Biochemist: The target is Mth938-like domain-containing protein, with this sequence: MIEAYSFGKIIVNGQTYYQDIIITPKGVRSNWWRKEGHCLHISDLEDVLLETQPEVLVIGKGSSGMMKVPNEFQKTLKAKNIEVIAENTNKAVQIYNELATKKRVVGAFHLTC

The starting minibinder is: QSEMELMRELLQDLYGLGPISREEKERYWSDPKVREEFKVFLGLIKDQPLTKEEKALIFLNWVRNQ

Computed backbone of the complex, before any changes:
């Protein structure tokens, strides 16, 4: 579970991270790097989505929402029966904690802007 | 302004990292969009209740994702 989030810093299950992360039912994947830092592509999550096959993908877009989640990304995942919830990271953390006890969820969190 | 001084202070607090490479400096200073993103980042991080070491780690990761 996500214990705390503030700009650039997130605490998950007693571990602190200062870089973007992915959370799956199997644990935390640290050092999440994207090919285009301000714009999310399917390839940035492809391996995790294939391995996990989640019901819901929760995306934290940064504290100011500067990471873009294109409509085409969302349409592609909807066609695969994956619900996408993209919010500023403060709100995305709350949604993740709410849903992760009820559904198979992947959380992908951009921690800064 | 003290943008370069804040950056140097953060890097020195973390592992004694050297200055940002010439290529990285040129990217930040030659592209107005990157400079504006850097100013936004500095404005957001300076008021956070974080240690200098934490700010340096966050900055380093932000640079890598730009």
């Amino acid at each position: 579970m996500i214990e705390a989030y503030s700009f650039g810093k997130i605490i998950v299950n007693g571990q602190t991270y200062y870089q973007d992360i992915i959370i799956t039912p199997k644990g935390v994947r640290s050092n999440w790097w994207r090919k285009e830092g301000h714009c999310l592509h399917i390839s940035d999550l492809e391996d995790v989505l294939l391995e996990t096959q989640p019901e819901v993908l929760v995306i934290g877009k940064g504290s100011s929402g500067m990471m873009k989640v294109p409509n085409e990304f969302q349409k592609t995942l909807k066609a695969k029966n994956i619900e996408v919830i993209a919010e500023n990271t403060n709100k995305a953390v709350q949604i993740y904690n709410e849903l992760a006890t009820k559904k198979r969820v992947v959380g992908a969190f951009h921690l800064t802007c | 302004q003290s943008e370069m001084e804040l950056m140097r202070e953060l890097l020195q607090d973390l592992y004694g990292l050297g200055p940002i490479s010439r290529e990285e400096k040129e990217r930040y200073w030659s592209d107005p969009k990157v400079r504006e993103e850097f100013k936004v980042f500095l404005g957001l991080i300076k008021d956070q209740p974080l240690t200098k070491e934490e700010k340096a780690l966050i900055f380093l990761n932000w640079v890598r994702n730009q």

Structural biologist: All the structures and effects on binding discussed here are computed, not measured.

Biochemist: The first round is Ile58→Tyr, in the binder's fourth helix, where isoleucine rests against the target's Gly8 and Tyr18. What happens?

Structural biologist: The substitution is computed to be strongly unfavorable, and no reliable bound arrangement emerges. Glycine allows a close approach, so there may be too little room for a tyrosine ring.

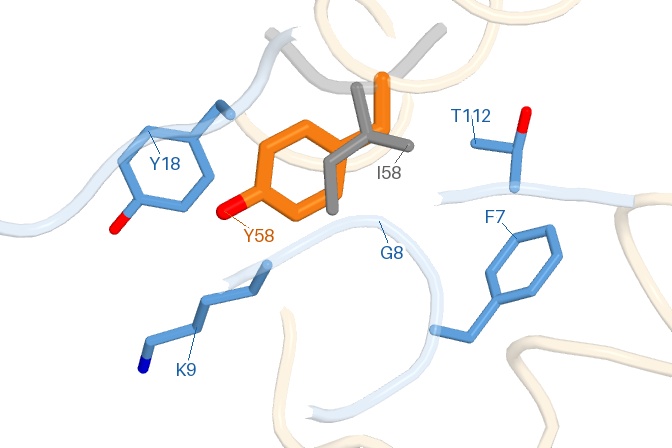
Ile58→Tyr overlaid on the parent's pose near target Gly8 and Tyr18, with the old side chain gray, the new one orange and target residues blue. Only one of the repeated predictions is pictured each time, with dashes for its possible hydrogen bonds; the text counts only contacts that most of the models share.

Biochemist: What about Ile58→Gln, at the same spot?

Structural biologist: This is expected to be a much weaker binder, again with an uncertain placement. Glutamine is slimmer than tyrosine but polar, which suggests that the site also needs hydrophobic packing.

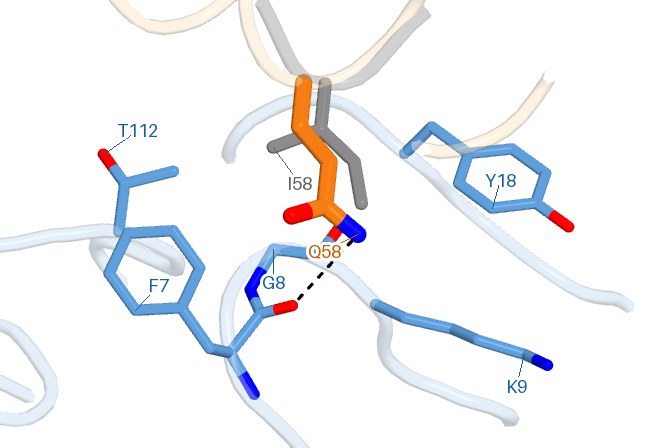
Ile58→Gln near target Phe7, Gly8 and Tyr18.

Biochemist: On the same helix, Asn61 hydrogen-bonds to the target's Tyr18 backbone and touches its Gln19. How does Asn61→Asp fare?

Structural biologist: The predicted effect is neutral, so asparagine stays. Aspartate keeps the Gln19 contact, loses the hydrogen bond and brings a negative charge near the target's Asp20. The contacts don't explain why that is tolerated.

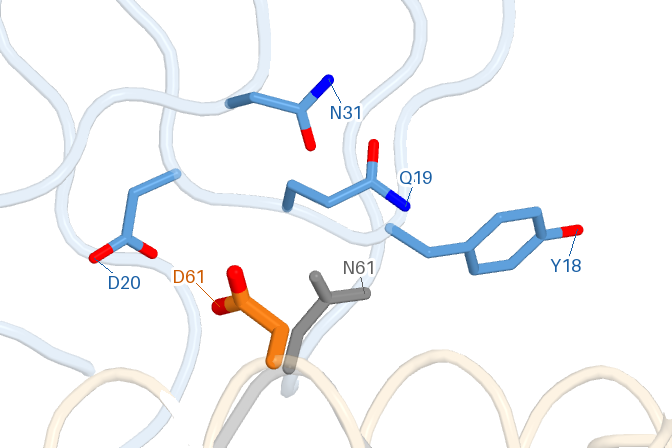
Asn61→Asp near target Tyr18, Gln19 and Asp20.

Biochemist: Gln48, in a binder loop, lies against the target's Phe7. What does Gln48→Trp do?

Structural biologist: Its predicted effect is strongly negative, and the binder cannot be placed with confidence. Aromatic rings often pair well, but the large indole may not fit here.

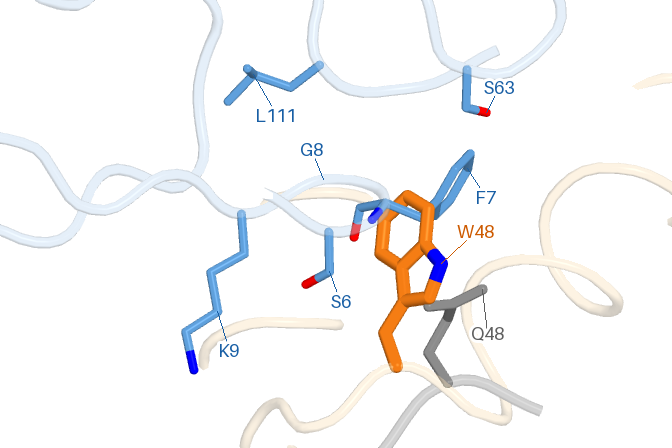
Gln48→Trp overlaid on the parent's pose near target Ser6, Phe7 and Gly8.

Biochemist: And Arg64→Glu, in the fourth helix, where arginine only grazes the target's Trp33?

Structural biologist: Predicted binding is about the same, and the substitution is not kept. Glutamate also just brushes Trp33, so charge probably matters little at this edge.

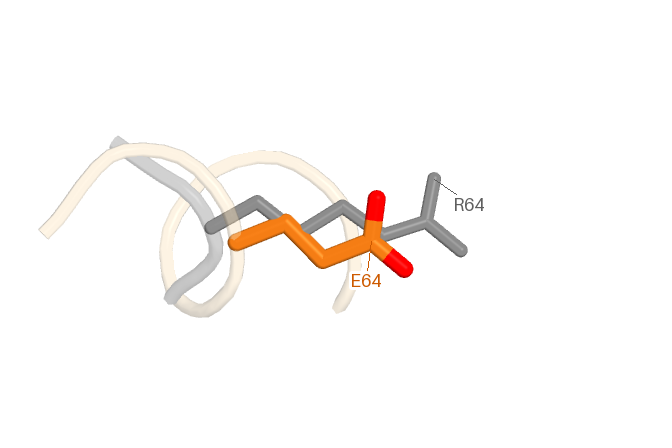
Arg64→Glu, with no target residue close enough to be drawn.

Biochemist: Glu54, on that helix too, forms a salt bridge with the target's Lys9, and both hydrogen-bonds to and leans on its Tyr18. What about Glu54→Arg?

Structural biologist: It is computed to be highly unfavorable, with no dependable model of the complex. Arginine would remove the salt bridge and probably repel Lys9.

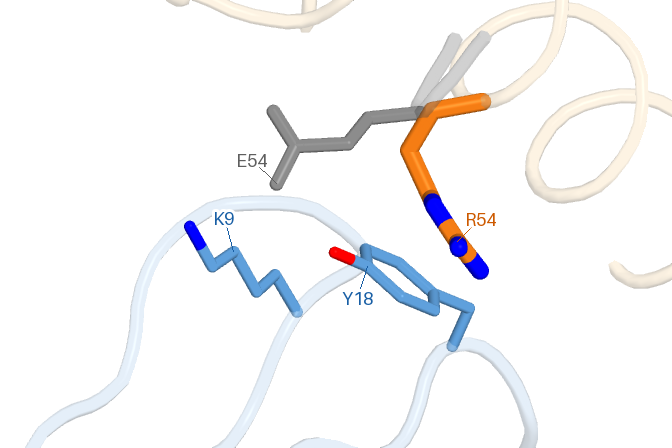
Glu54→Arg overlaid on the parent's pose near target Lys9 and Tyr18.

Biochemist: Near the binder's end, Asn65 lightly touches the target's Asp20, Trp32, Trp33 and Gly37. Does Asn65→Ser change anything?

Structural biologist: It is computed to be neutral, leaving the parent sequence unchanged. Serine retains only a faint contact with Gly37, and the others were presumably contributing little.

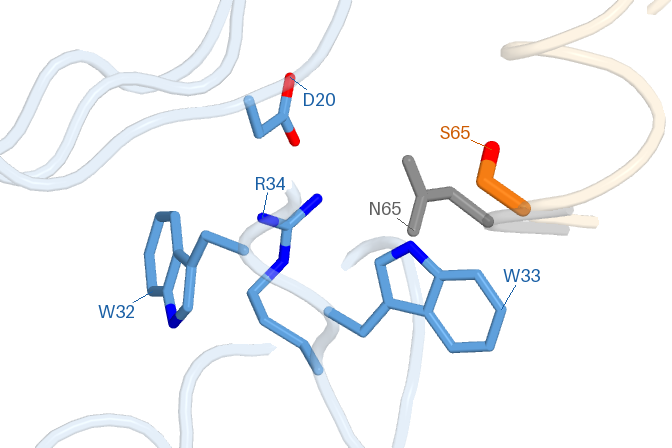
Asn65→Ser near target Asp20, Trp32 and Trp33.

Biochemist: Leu44, in the binder's third helix, sits against the target's Phe7 and Cys113. How does Leu44→Val compare?

Structural biologist: It is expected to bind about equally and is not adopted. The shorter valine still reaches Phe7, but both it and the binder's Phe41 lose Cys113, a contact that seems dispensable here.

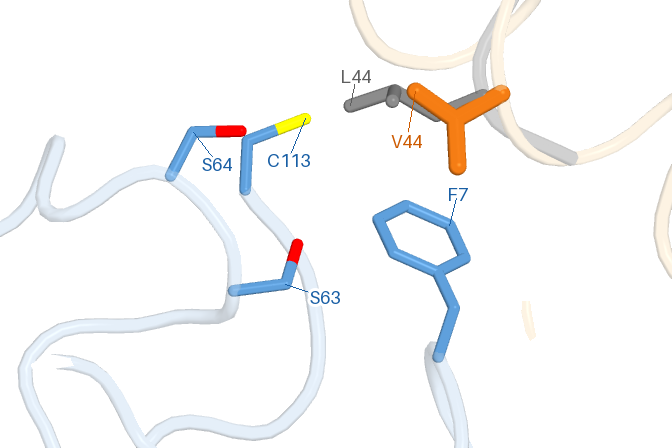
Leu44→Val near target Phe7 and Cys113.

Biochemist: And Leu44→His, replacing that same leucine?

Structural biologist: This is computed to be favorable and becomes the parent sequence. His44 touches the target's Phe7 but not its Cys113. Elsewhere, binder Ile58 gains target Phe7, binder Asn61 hydrogen-bonds to target Asp20, and binder Arg64 settles against target Trp33. The binder's Phe41 and Gln48 lose Cys113 and Phe7, respectively. The benefit may come from a small shift that seats the fourth helix better.

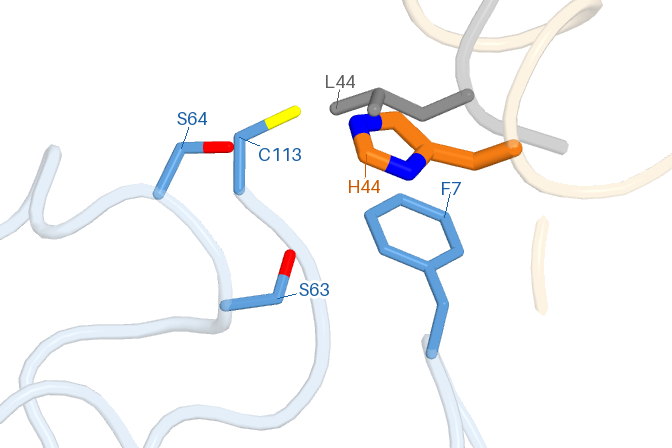
Leu44→His near target Phe7, Ser64 and Cys113.

Biochemist: In this parent, Trp62 on the fourth helix contacts the target's Thr112. What follows from Trp62→Ser?

Structural biologist: The predicted effect is negative. Serine hardly reaches Thr112. Binder Val40 gains target Cys113 and binder His44 hydrogen-bonds to target Ser64, but binder Asn61 loses target Asp20, and binder Asn65 loses target Arg34 and His110. A ring at position 62 may brace this end of the helix.

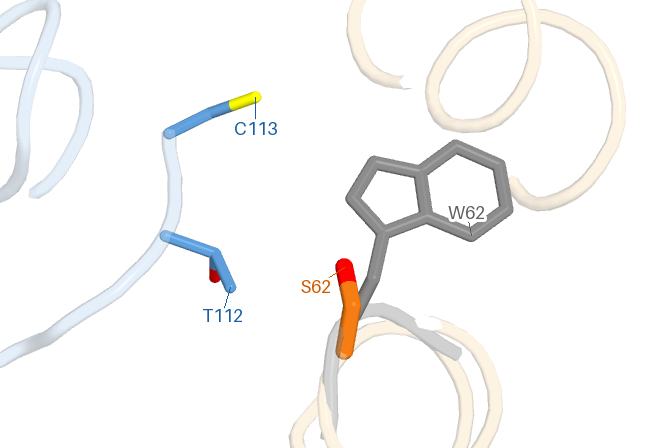
Trp62→Ser near target Thr112 and Cys113.

Biochemist: The parent's Asn65 now hydrogen-bonds to the target's Arg34 and meets its Gly37 and His110. What about Asn65→Tyr?

Structural biologist: That is expected to be a weaker binder. Tyrosine instead hydrogen-bonds to the target's Trp32 backbone and lies on its Trp33, while binder Asn61 loses target Asp20. Since serine was tolerated earlier, bulk is the likelier problem.

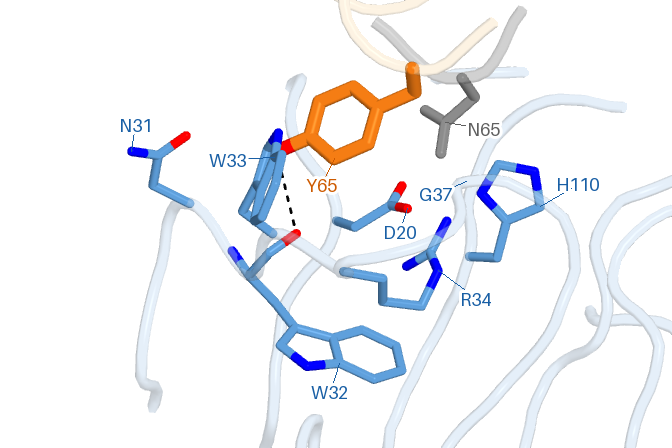
Asn65→Tyr near target Trp32, Trp33, Arg34 and His110.

Biochemist: How does His44→Gln go, given that histidine rests on the target's Phe7?

Structural biologist: Computed binding is essentially unchanged, so His44 remains. Glutamine keeps the Phe7 contact, suggesting that the imidazole ring itself is not required.

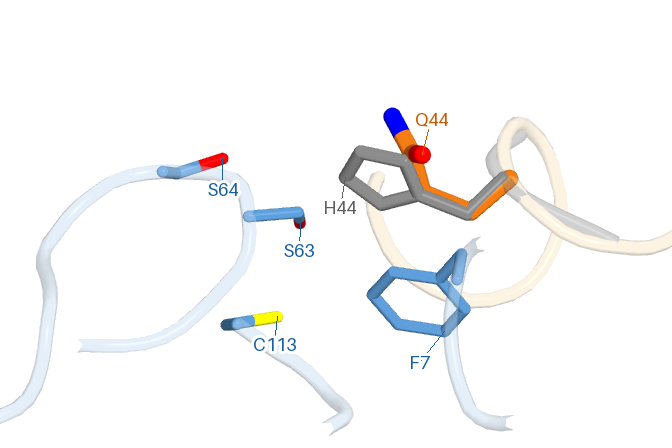
His44→Gln near target Phe7 and Cys113.

Biochemist: Pro19 lies in a binder loop and has no consistent contact with the target. What does Pro19→Gln do?

Structural biologist: The predicted effect is strongly positive, and Gln19 joins His44 in the parent sequence. It makes no consistent contact either. However, binder His44 now reaches target Cys113, binder Gln48 hydrogen-bonds to the target's Phe7 backbone, and the backbone of binder Leu57 hydrogen-bonds to the target's own Gln19. Removing proline's backbone constraint might let the helices settle differently, but the contacts don't establish a cause.

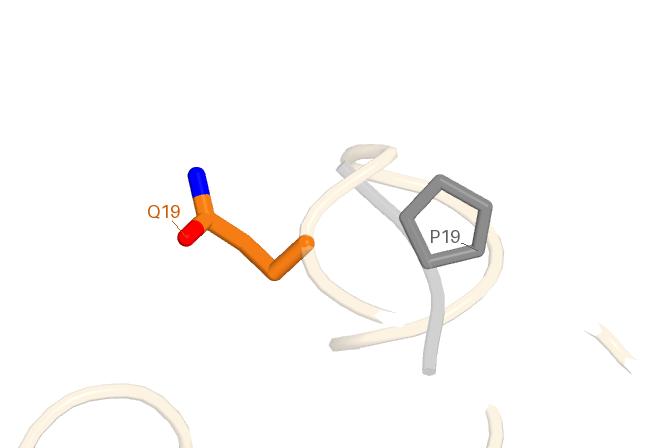
Pro19→Gln, with the old binder overlaid on the new pose and no target residue close enough to be drawn.

Biochemist: Binder Ile58 now fits against the target's Phe7, Gly8 and Tyr18. What happens with Ile58→Met?

Structural biologist: It is computed to be unfavorable. Methionine keeps Gly8 and Tyr18 but loses Phe7, and contact with target Thr112 passes from the binder's Asn61 to its Trp62. Taken with tyrosine and glutamine, this suggests a preference for a compact, branched hydrophobic side chain.

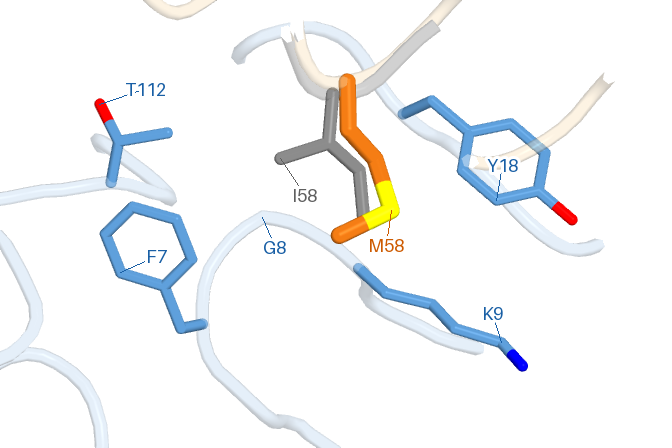
Ile58→Met near target Phe7, Gly8 and Tyr18.

Biochemist: And Glu54→Leu, where glutamate pairs with the target's Lys9 and Tyr18?

Structural biologist: A far weaker binder is expected, with no trustworthy placement on the target. Leucine's side chain can form neither the salt bridge nor the hydrogen bond, so losing them seems costly even without arginine's repulsion.

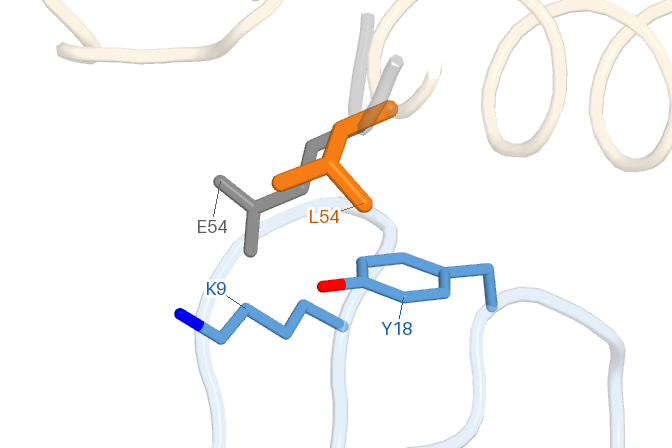
Glu54→Leu near target Lys9 and Tyr18.

Biochemist: In the current parent, Trp62 touches the target's Phe7 and Cys113. How does the round with Trp62→Tyr turn out?

Structural biologist: This is expected to be a stronger binder, and Tyr62 is carried forward. It keeps both contacts and adds target Thr112, although binder Asn61 loses target Gln19 and Thr112, and binder Leu57 loses its backbone hydrogen bond. The smaller ring may fit more neatly while supplying the packing that serine lacks.

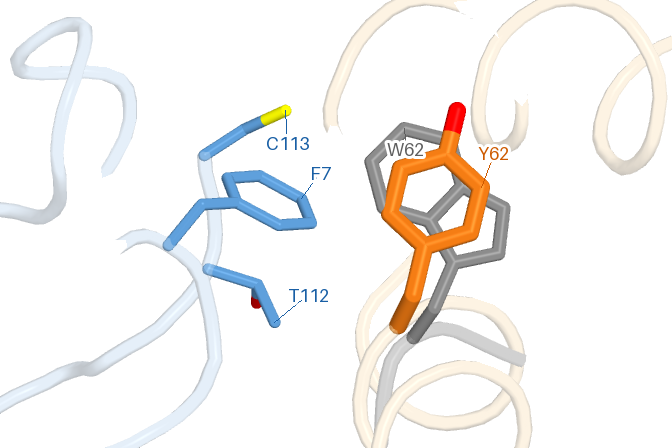
Trp62→Tyr near target Phe7, Thr112 and Cys113.

Biochemist: What about His44→Phe, with histidine now against the target's Phe7 and Cys113?

Structural biologist: The predicted effect is negligible, and histidine is retained. Phenylalanine makes the same contacts, while binder Asn61 regains target Thr112. Position 44 apparently accepts both polar and nonpolar side chains, though its own contacts don't explain why leucine and valine fall behind histidine.

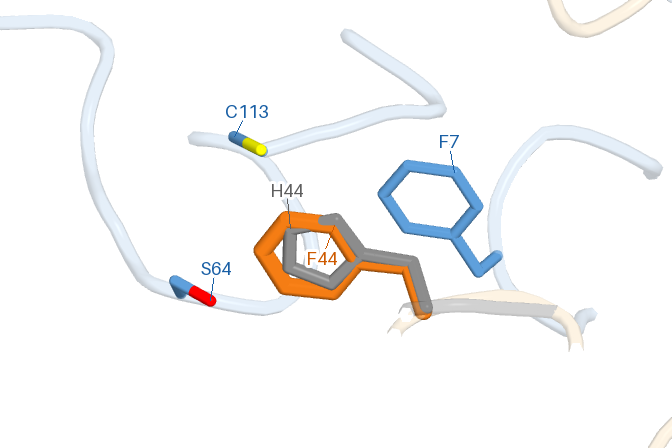
His44→Phe near target Phe7, Ser64 and Cys113.

Biochemist: Phe41, in the binder's third helix, also meets the target's Phe7. What does Phe41→Leu give?

Structural biologist: It is computed to be very unfavorable. Leucine still touches Phe7 and binder Asn61 regains target Gln19, but the binder's Ile58 and Arg64 lose target Phe7 and Trp33, respectively. The aromatic ring may support the surrounding interface in a way leucine cannot.

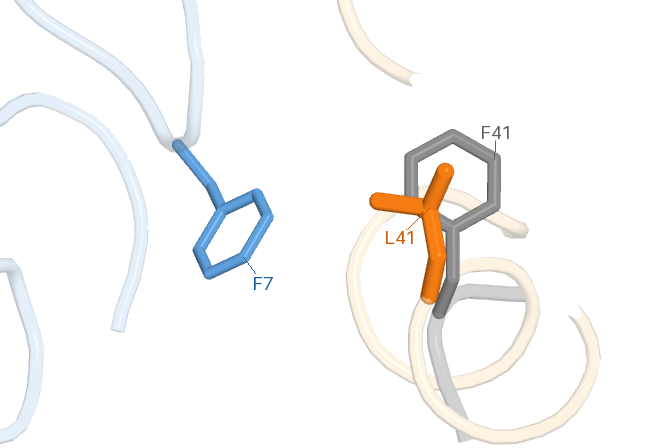
Phe41→Leu beside target Phe7.

Biochemist: And Glu54→Ile, at the position facing the target's Lys9 and Tyr18?

Structural biologist: The predicted effect is large and negative. Isoleucine stays against Tyr18, but the salt bridge and hydrogen bond disappear, as do binder Gln48's hydrogen bonds to target Ser6 and Phe7. Binder Leu57 regains target Gln19 and binder Asn61 regains target Thr112, apparently without compensating. As with arginine and leucine, the missing carboxylate is the likely cause.

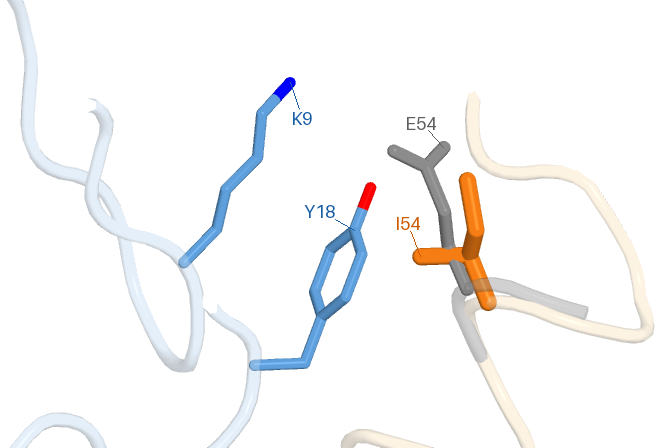
Glu54→Ile near target Lys9 and Tyr18.

Biochemist: Which design comes out best overall?

Structural biologist: The one with Pro19→Gln + Leu44→His + Trp62→Tyr. It has a confidently modelled interface and is expected to be a much stronger binder than the start. Its sequence is: QSEMELMRELLQDLYGLGQISREEKERYWSDPKVREEFKVFLGHIKDQPLTKEEKALIFLNYVRNQ

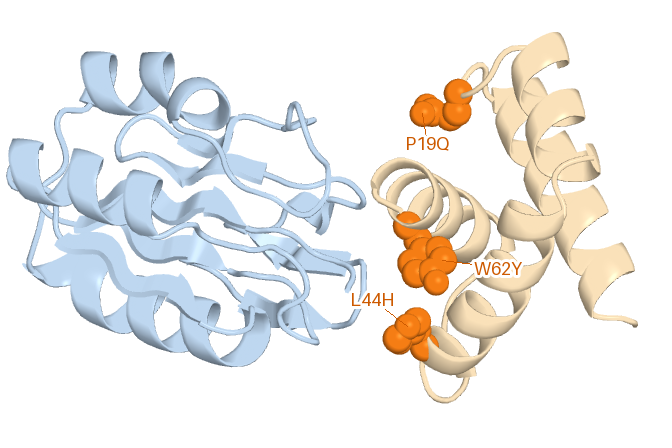
The final complex, with the target pale blue, the binder pale orange and side chains that differ from the start as orange spheres.

Biochemist: So what does this target want from a binder?

Structural biologist: The predictions favor close packing around the target's Phe7, Gly8 and Tyr18. On the binder, that means an aromatic Phe41, a compact hydrophobic Ile58 and a ring at 62, preferably tyrosine, supported by Ile45 and Leu57, which were not varied. Position 44 suits histidine, with glutamine and phenylalanine comparable.

Around that patch, they favor binder Glu54 pairing with target Lys9 and Tyr18, and binder Gln48 hydrogen-bonding to target Ser6 and the Phe7 backbone. The binder's Asn61, Arg64 and Asn65 add edge contacts, though each tolerated a change in the starting design. Away from the interface, glutamine is preferred to proline at binder position 19.

The predictions argue against positive or aliphatic residues at binder position 54, bulky rings at 48 or 65, larger, polar or more flexible side chains at 58, and giving up the ring at 41 or 62.